# Sequence variants of a nanobody against a DUF2007 domain-containing protein

Target, a DUF2007 domain-containing protein from Bacteroidota: MTETWEVIYSTPLPHRAELAKALLLEHDISAVVINKQSSSYPTIGWGKSEVHVLAQDAILAKVILENEATFS

Starting nanobody, numbered sequentially rather than by an antibody scheme: EVQLVESGGGLVQAGGSLRLSCAASGFTVGSVRMGWYRQAPGKQRVVVASISSRGKTVYPDSVKGRFTISRDNAKNTVYLQMNSLKPEDTAVYYCAKASRSGGYGIDHWGQGTQVTVSS

Backbone model:
């Protein structure tokens, strides 16, 4: 449906995900950063941060990030 | 009531140029993201140009350097200048308006204008 969110960028570095979100907002695209560091056990682990956009914005969001050298 | 009316489509020879217009009413084109999308037969509708409320533009590699989106706030109109046209550019071209709030997704489409590029 029209309210489905898709992952369009994933990085182990949370600040990179926040930069991508900020860039997308400059292009009037709403994005949510989801941190995938979760465990039922104590671990020393590597997490990742995901940038999610509405499905209808996913193609444009990818084009925006690809056009920016930092994310290409 | 929001309306988007495309014009300027037609038949053009490869290597030629065409300028599409999208006359908008019911909102200010400079206040939201506007875009041009195209749909070839049997394919999905895909973005070819976008201009944000801040004037930031973006293009996919397939048209970058050949297509230019612009707007004229006094006429409340968005344009797509298409140069060096190729037969692959043949499609119905749609003007699109993004939402001002929420997810910023496309909330209105025009009726479309046909562009046909002959070899």
């Amino acid at each position: 449906m029209t309210e489905t969110w898709e992952v369009i960028y994933s990085t182990p570095l949370p600040h990179r995900a926040e930069l991508a979100k900020a860039l997308l907002l400059e292009h009037d695209i709403s994005a949510v950063v989801i941190n995938k560091q979760s465990s039922s056990y104590p671990t020393i682990g590597w997490g990742k941060s995901e940038v999610h956009v509405l499905a209808q914005d996913a193609i444009l969001a990818k084009v925006i990030l690809e056009n920016e050298a930092t994310f290409s | 009531e929001v309306q988007l009316v495309e014009s300027g489509g037609g038949l053009v020879q490869a290597g030629g140029s065409l300028r599409l217009s999208c006359a908008a009413s019911g909102f200010t084109v400079g206040s939201v993201r506007m875009g041009w999308y195209r749909q070839a037969p049997g394919k999905q509708r895909v973005v070819v140009a976008s201009i944000s409320s801040r004037g930031k533009t973006v293009y996919p590699d397939s048209v970058k350097g050949r297509f230019t989106i612009s707007r004229d706030n006094a006429k409340n109109t968005v344009y797509l200048q298409m140069n060096s046209l190729k037969p692959e550019d043949t499609a119905v071209y749609y003007c699109a308006k993004a939402s001002r709030s929420g997810g910023y997704g496309i909330d209105h489409w025009g009726q479309g204008t046909q562009v046909t590029v002959s070899s």

All structures and binding outcomes below were predicted by computation, not measured.

Variant 1. Arg33Lys altered a CDR1 arginine that formed a salt bridge with target Asp57, hydrogen-bonded to the backbone of target His27 and Asp28, and lay against Asp28, Ile29 and Leu60. Relative to the parent sequence (the best design so far), the mutation made the nanobody a poorer predicted binder. No reliable model of the complex emerged. Lysine preserved the charge, so this parent may have depended on the reach and multiple hydrogen-bond donors of arginine.

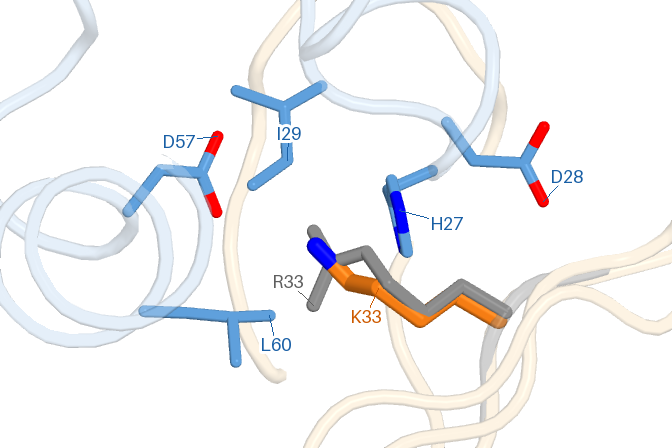
Arg33Lys beside target His27, Asp28, Ile29, Asp57 and Leu60, with the old side chain in gray, the new one in orange and target residues in blue. Only one of the repeated predictions is pictured each time, with dashes for its possible hydrogen bonds; the text goes by what most predictions agree on, which may be fewer bonds.

Variant 2. Arg33Asn put a short, neutral amide in place of the same arginine, which linked target Asp57 to the backbone of His27 and Asp28. When this mutation was applied, predicted binding went down, and Arg33 was retained. The binding mode was uncertain, but asparagine cannot form a salt bridge and was probably too short to span these sites.

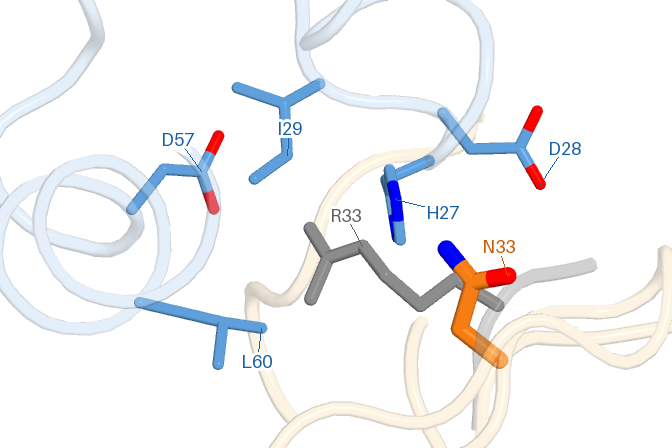
Arg33Asn with target His27, Asp28, Ile29, Asp57 and Leu60.

Variant 3. Gly103Asn added a side chain in CDR3, where glycine only grazed target Ser30 and Asp57. Binding was modelled, and the result was near parity with the parent sequence, which was kept. Asn103 hydrogen-bonded to target Glu3 and rested on Leu54, while binder Tyr104 gained contact with target Leu25. The cost of stripping water from the amide may have offset these additions.

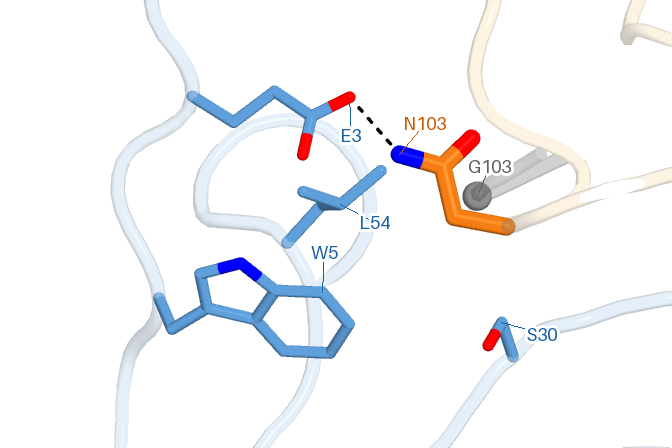
Gly103Asn with target Glu3, Trp5, Ser30 and Leu54.

Variant 4. Tyr59Phe removed the hydroxyl from a CDR2 residue whose backbone hydrogen-bonded to target Asn67. Introduced into the binder, it gave a predicted affinity that was essentially conserved, and it was not carried forward. Phe59 lacked that bond and only brushed target Val63 and Asn67, suggesting that neither the hydroxyl nor the bond contributed much.

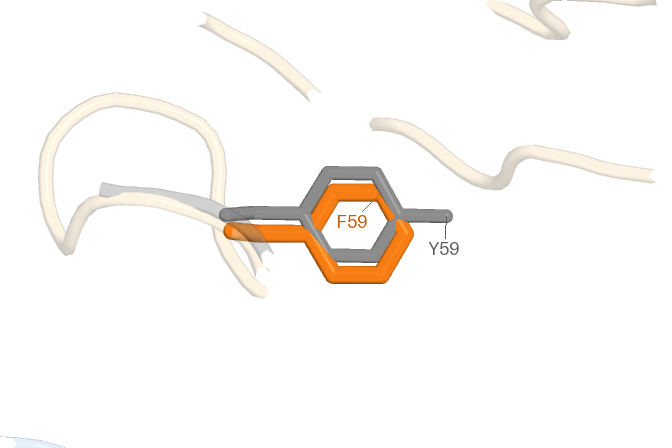
Tyr59Phe, with no target residue near enough to be drawn.

Variant 5. Tyr104Leu replaced a CDR3 aromatic residue that leaned on target Ser30. The mutation made the nanobody a roughly equivalent predicted binder, leaving the parent sequence in place. The Leu104 backbone hydrogen-bonded to target Gln56, and binder Arg54 came against target Glu26. These contacts, neither of which involved the leucine side chain, may have compensated for the missing ring.

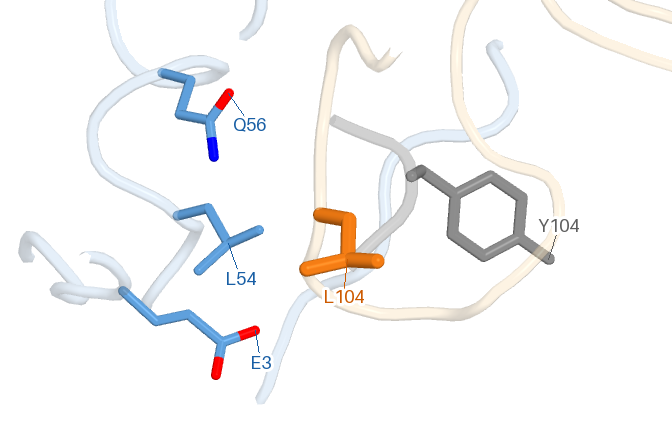
Tyr104Leu near target Glu3, Leu54 and Gln56, with the old binder superposed on the new pose.

Variant 6. Ser52Gly removed the side chain of a CDR2 serine that hydrogen-bonded to the backbone of target Glu26 and sat against His27. With this mutation, computed binding fell, and Ser52 stayed. The nanobody could not be placed on the target with confidence. Glycine probably left a small gap and made the loop more flexible.

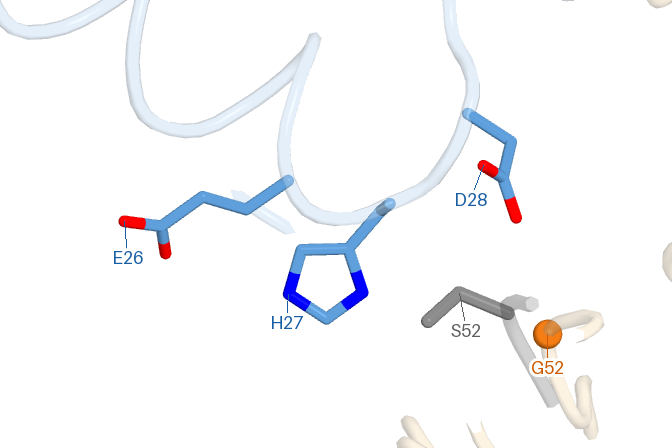
Ser52Gly with target Glu26, His27 and Asp28.

Variant 7. Gly105Lys placed a long, positively charged side chain at a CDR3 position that had only marginal contact with target Gln56 and Asp57. Modelled binding showed a gain, and this variant became the parent sequence. Lys105 lay along target Glu3 and Leu54 and formed a salt bridge with Glu3. Elsewhere, binder Tyr104 reached target Leu25, while binder Arg33 lost its hydrogen bond to the backbone of target His27. Lysine likely suited the site because its hydrocarbon stem could cover the leucine while its amine met the glutamate.

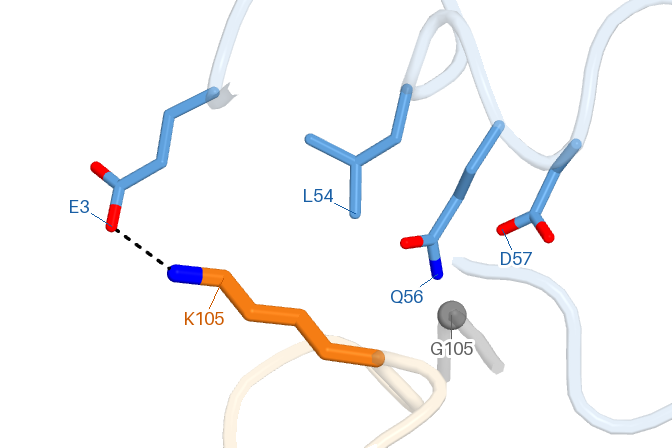
Gly105Lys with target Glu3, Leu54, Gln56 and Asp57.

Variant 8. Gly103His changed a CDR3 glycine that now skimmed target Ser30 and Leu54. Introduced alongside Lys105, it improved the predicted affinity and was carried forward. His103 packed against target Trp5 and hydrogen-bonded to Ser30, and the backbones of binder Tyr104 and Ile106 both gained hydrogen bonds to target Gln56. The ring appeared to fill unused space over the target's strands, and replacing a flexible glycine may also have steadied the loop.

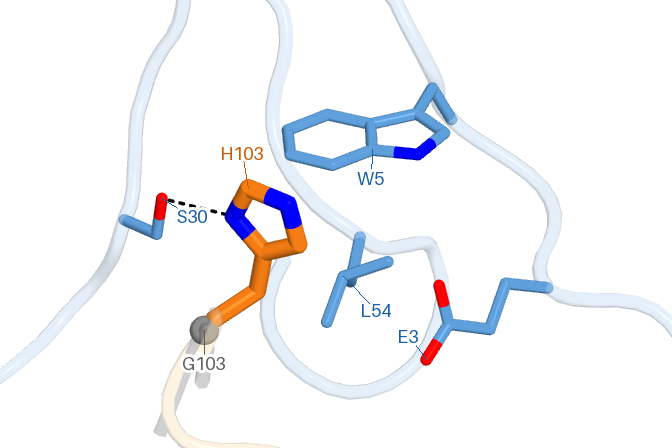
Gly103His with target Glu3, Trp5, Ser30 and Leu54.

Variant 9. Ser50Val made a CDR2 residue that touched target Leu60 more hydrophobic. Relative to the parent sequence, now Gly103His+Gly105Lys, the variant was a comparable predicted binder and was not adopted. Val50 still met target Leu60, and binder Arg54 gained contact with target Glu26. Valine is a natural partner for leucine, but this contact seemed to matter little.

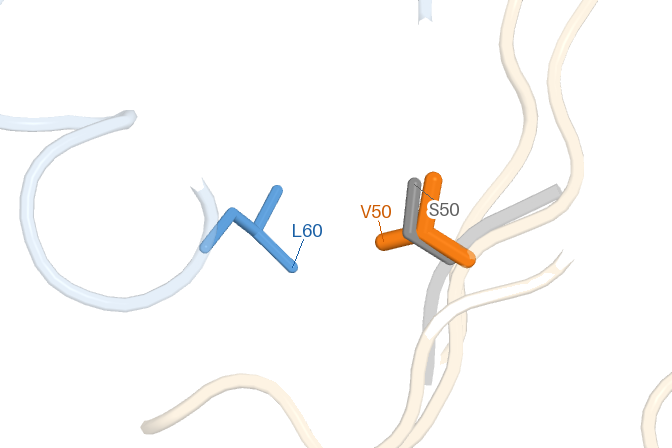
Ser50Val with target Leu60.

Variant 10. Ser53Asp introduced a negative charge at a CDR2 serine that hydrogen-bonded to target Asp28 through both its backbone and its side chain. When it was applied, predicted binding dropped sharply, and Ser53 was retained. The prediction yielded no dependable arrangement of the two proteins. Exchanging a hydroxyl donor for a carboxylate probably both removed a hydrogen bond and repelled target Asp28.

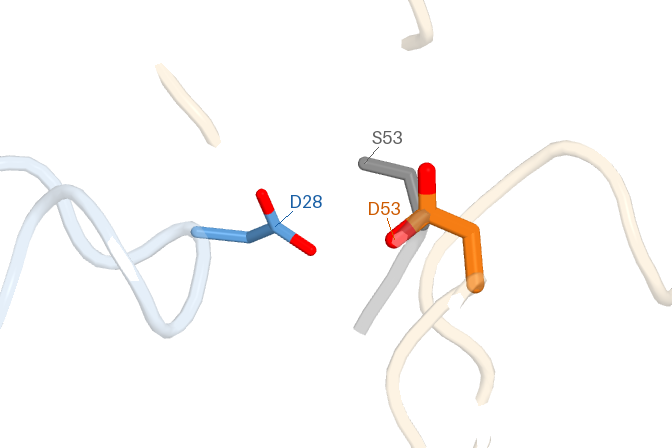
Ser53Asp with target Asp28.

Variant 11. Ile106Tyr enlarged a CDR3 residue that rested on target Gln56 and made a backbone hydrogen bond to it. The result for modelled binding was a large loss relative to the parent sequence, which was kept. New contacts could not be assigned reliably. The tyrosine ring may have been too bulky for the loop to stay seated against target Gln56.

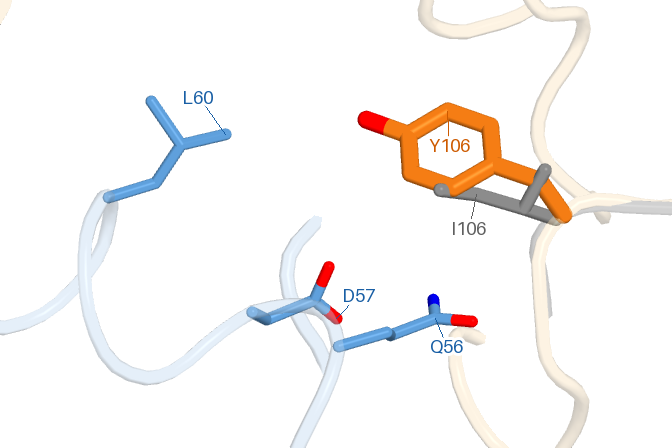
Ile106Tyr, superposed on the earlier design's pose, with target Gln56, Asp57 and Leu60.

Variant 12. Tyr59His put a smaller, more polar ring at a CDR2 position that by now only grazed target Val63. It gave a largely conserved predicted affinity, and the parent sequence was unchanged. His59 made the same glancing contact. Like phenylalanine before it, histidine was probably tolerated because this side chain lay at the margin of the interface.

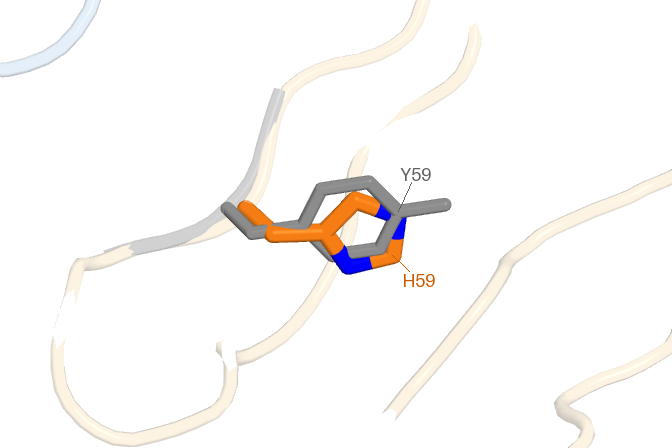
Tyr59His, with no target residue close enough to be shown.

Variant 13. Lys56Leu removed the charge from a CDR2 residue that lay across target Glu26 and His27 and formed a salt bridge with Glu26. The mutation made the nanobody about as good a predicted binder as the parent sequence and was not retained. Leu56 covered both target residues without the salt bridge. Binder Arg33 gained contact with target Leu60 as binder Val47 lost it, and binder Tyr104 lost its backbone bond to target Gln56. Packing thus seemed able to sustain this position without a charge.

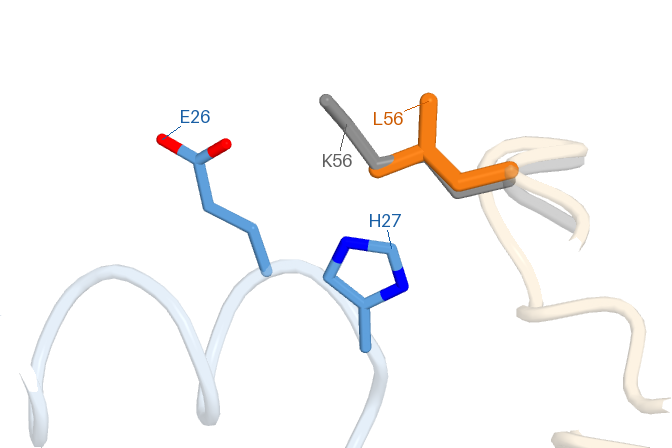
Lys56Leu with target Glu26 and His27.

Variant 14. His103Ile substituted a branched hydrocarbon for the CDR3 ring that contacted target Trp5 and hydrogen-bonded to Ser30. With it, predicted binding stayed about flat, and His103 was kept. Ile103 fitted against target Trp5, Ser30 and Leu54. Binder Tyr104 switched its backbone bond from target Gln56 to Ser30 and lost its packing against Ile29 and Ser30, while binder Arg33 picked up target Ile29. Broader nonpolar contact may have made up for the histidine's hydrogen bond.

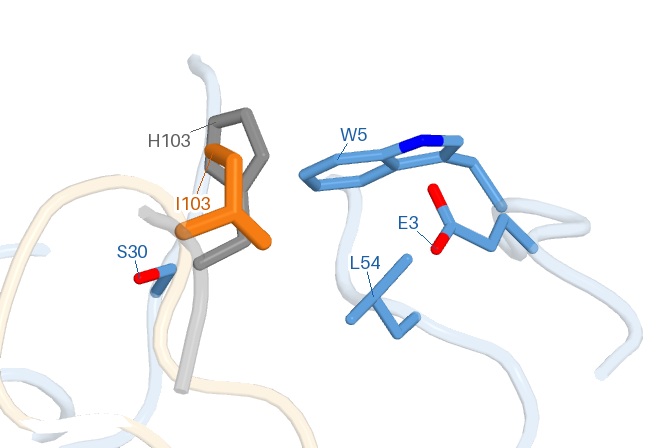
His103Ile with target Glu3, Trp5, Ser30 and Leu54.

Variant 15. Ser52Thr added a methyl group to the CDR2 serine that sat against target His27. Computed binding showed a large loss relative to the parent sequence, so Ser52 remained. Thr52 touched target His27 and Asp28, and binder Val46 reached target Ile59. However, binder Lys56 no longer packed against target Glu26, and binder Tyr104 lost its backbone bond to target Gln56. The branch may have shifted the nanobody at a tight spot, although the contacts did not explain the size of the loss.

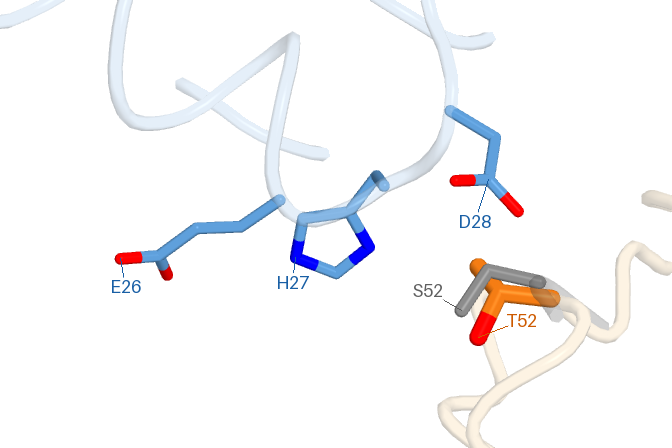
Ser52Thr with target Glu26, His27 and Asp28.

Variant 16. Arg33Lys was made in the Gly103His+Gly105Lys parent, where the arginine lay against target Asp28, hydrogen-bonded to its backbone and formed a salt bridge with Asp57. Introduced here, it gave an improved predicted affinity, and the variant became the parent sequence. Lys33 preserved these interactions. Binder Ser52 and Arg54 gained contact with target Asp28 and Glu26, respectively, and binder Ser50 parted from target Leu60. The contrast with variant 1 showed that the effect depended on the surrounding sequence. With CDR3 more firmly anchored, the slimmer lysine may have sufficed while letting CDR2 settle closer.

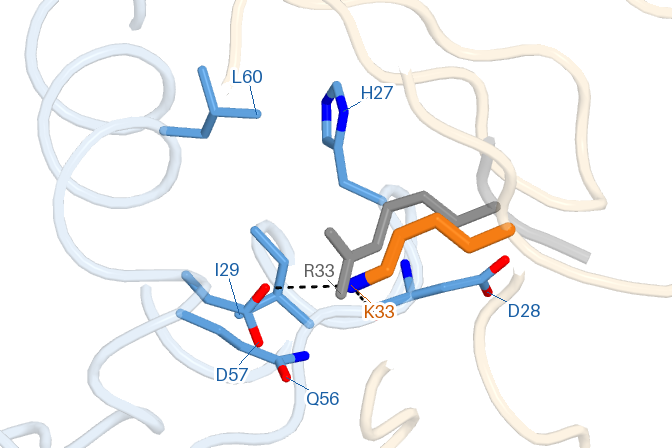
Arg33Lys with target His27, Asp28, Ile29, Gln56, Asp57 and Leu60.

Variant 17. Tyr104Lys replaced a CDR3 tyrosine that now spread over target Leu25, Asp28, Ile29 and Ser30 and made a backbone hydrogen bond to Gln56. Relative to the parent sequence, the variant was a nearly equivalent predicted binder and was not adopted. Lys104 kept only the Asp28 contact and the backbone bond, and binder His103 lost its packing against target Ser30. As with leucine, the backbone appeared to matter more here than the ring.

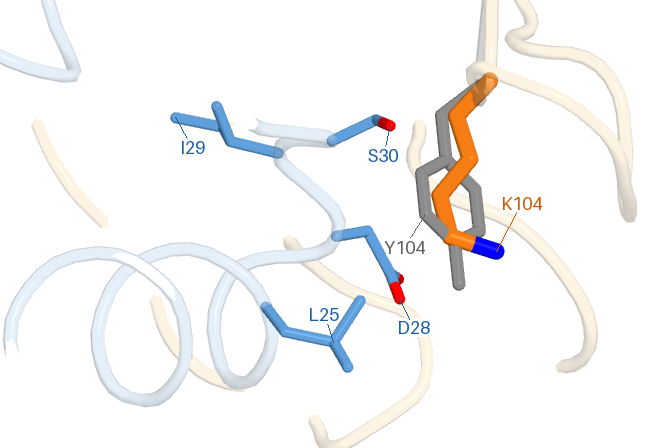
Tyr104Lys with target Leu25, Asp28, Ile29 and Ser30.

The best design overall was variant 16, Arg33Lys+Gly103His+Gly105Lys, which had a confidently modelled interface and was predicted to bind far better than the starting nanobody: EVQLVESGGGLVQAGGSLRLSCAASGFTVGSVKMGWYRQAPGKQRVVVASISSRGKTVYPDSVKGRFTISRDNAKNTVYLQMNSLKPEDTAVYYCAKASRSGHYKIDHWGQGTQVTVSS

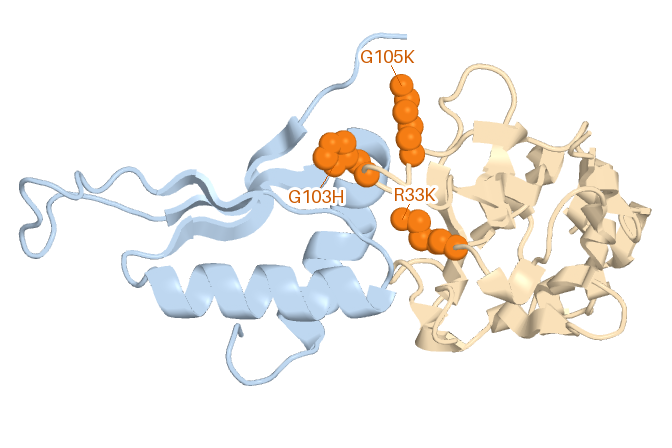
The final complex, with the target in pale blue, the binder in pale orange and side chains that differ from the start as orange spheres.

Taken together, the predictions favored a binder that gripped target Glu26, His27 and Asp28 with CDR1 and CDR2 and extended CDR3 toward target Glu3, Trp5, Ser30 and Gln56. On this acidic surface, they favored a long, positively charged side chain at binder position 33, between target Asp57 and the Asp28 backbone, and another at 105, beside target Glu3. Lysine surpassed arginine at 33 only in the presence of Gly103His+Gly105Lys. Serine was preferred at binder positions 52 and 53, and isoleucine over tyrosine at 106. Position 103 was served about equally by histidine and isoleucine, both of which reached target Trp5.

Binder Val47 and Val58 covered a hydrophobic patch formed by target Ile59, Leu60, Val63 and Ile64 but were not varied, and positions 50, 56, 59 and 104 tolerated the mutations tried without benefit. The predictions argued against a short, neutral residue at binder position 33 or glycine at 52, and most strongly against a branched side chain at 52, a negative charge at 53 facing target Asp28, and a bulky ring at 106.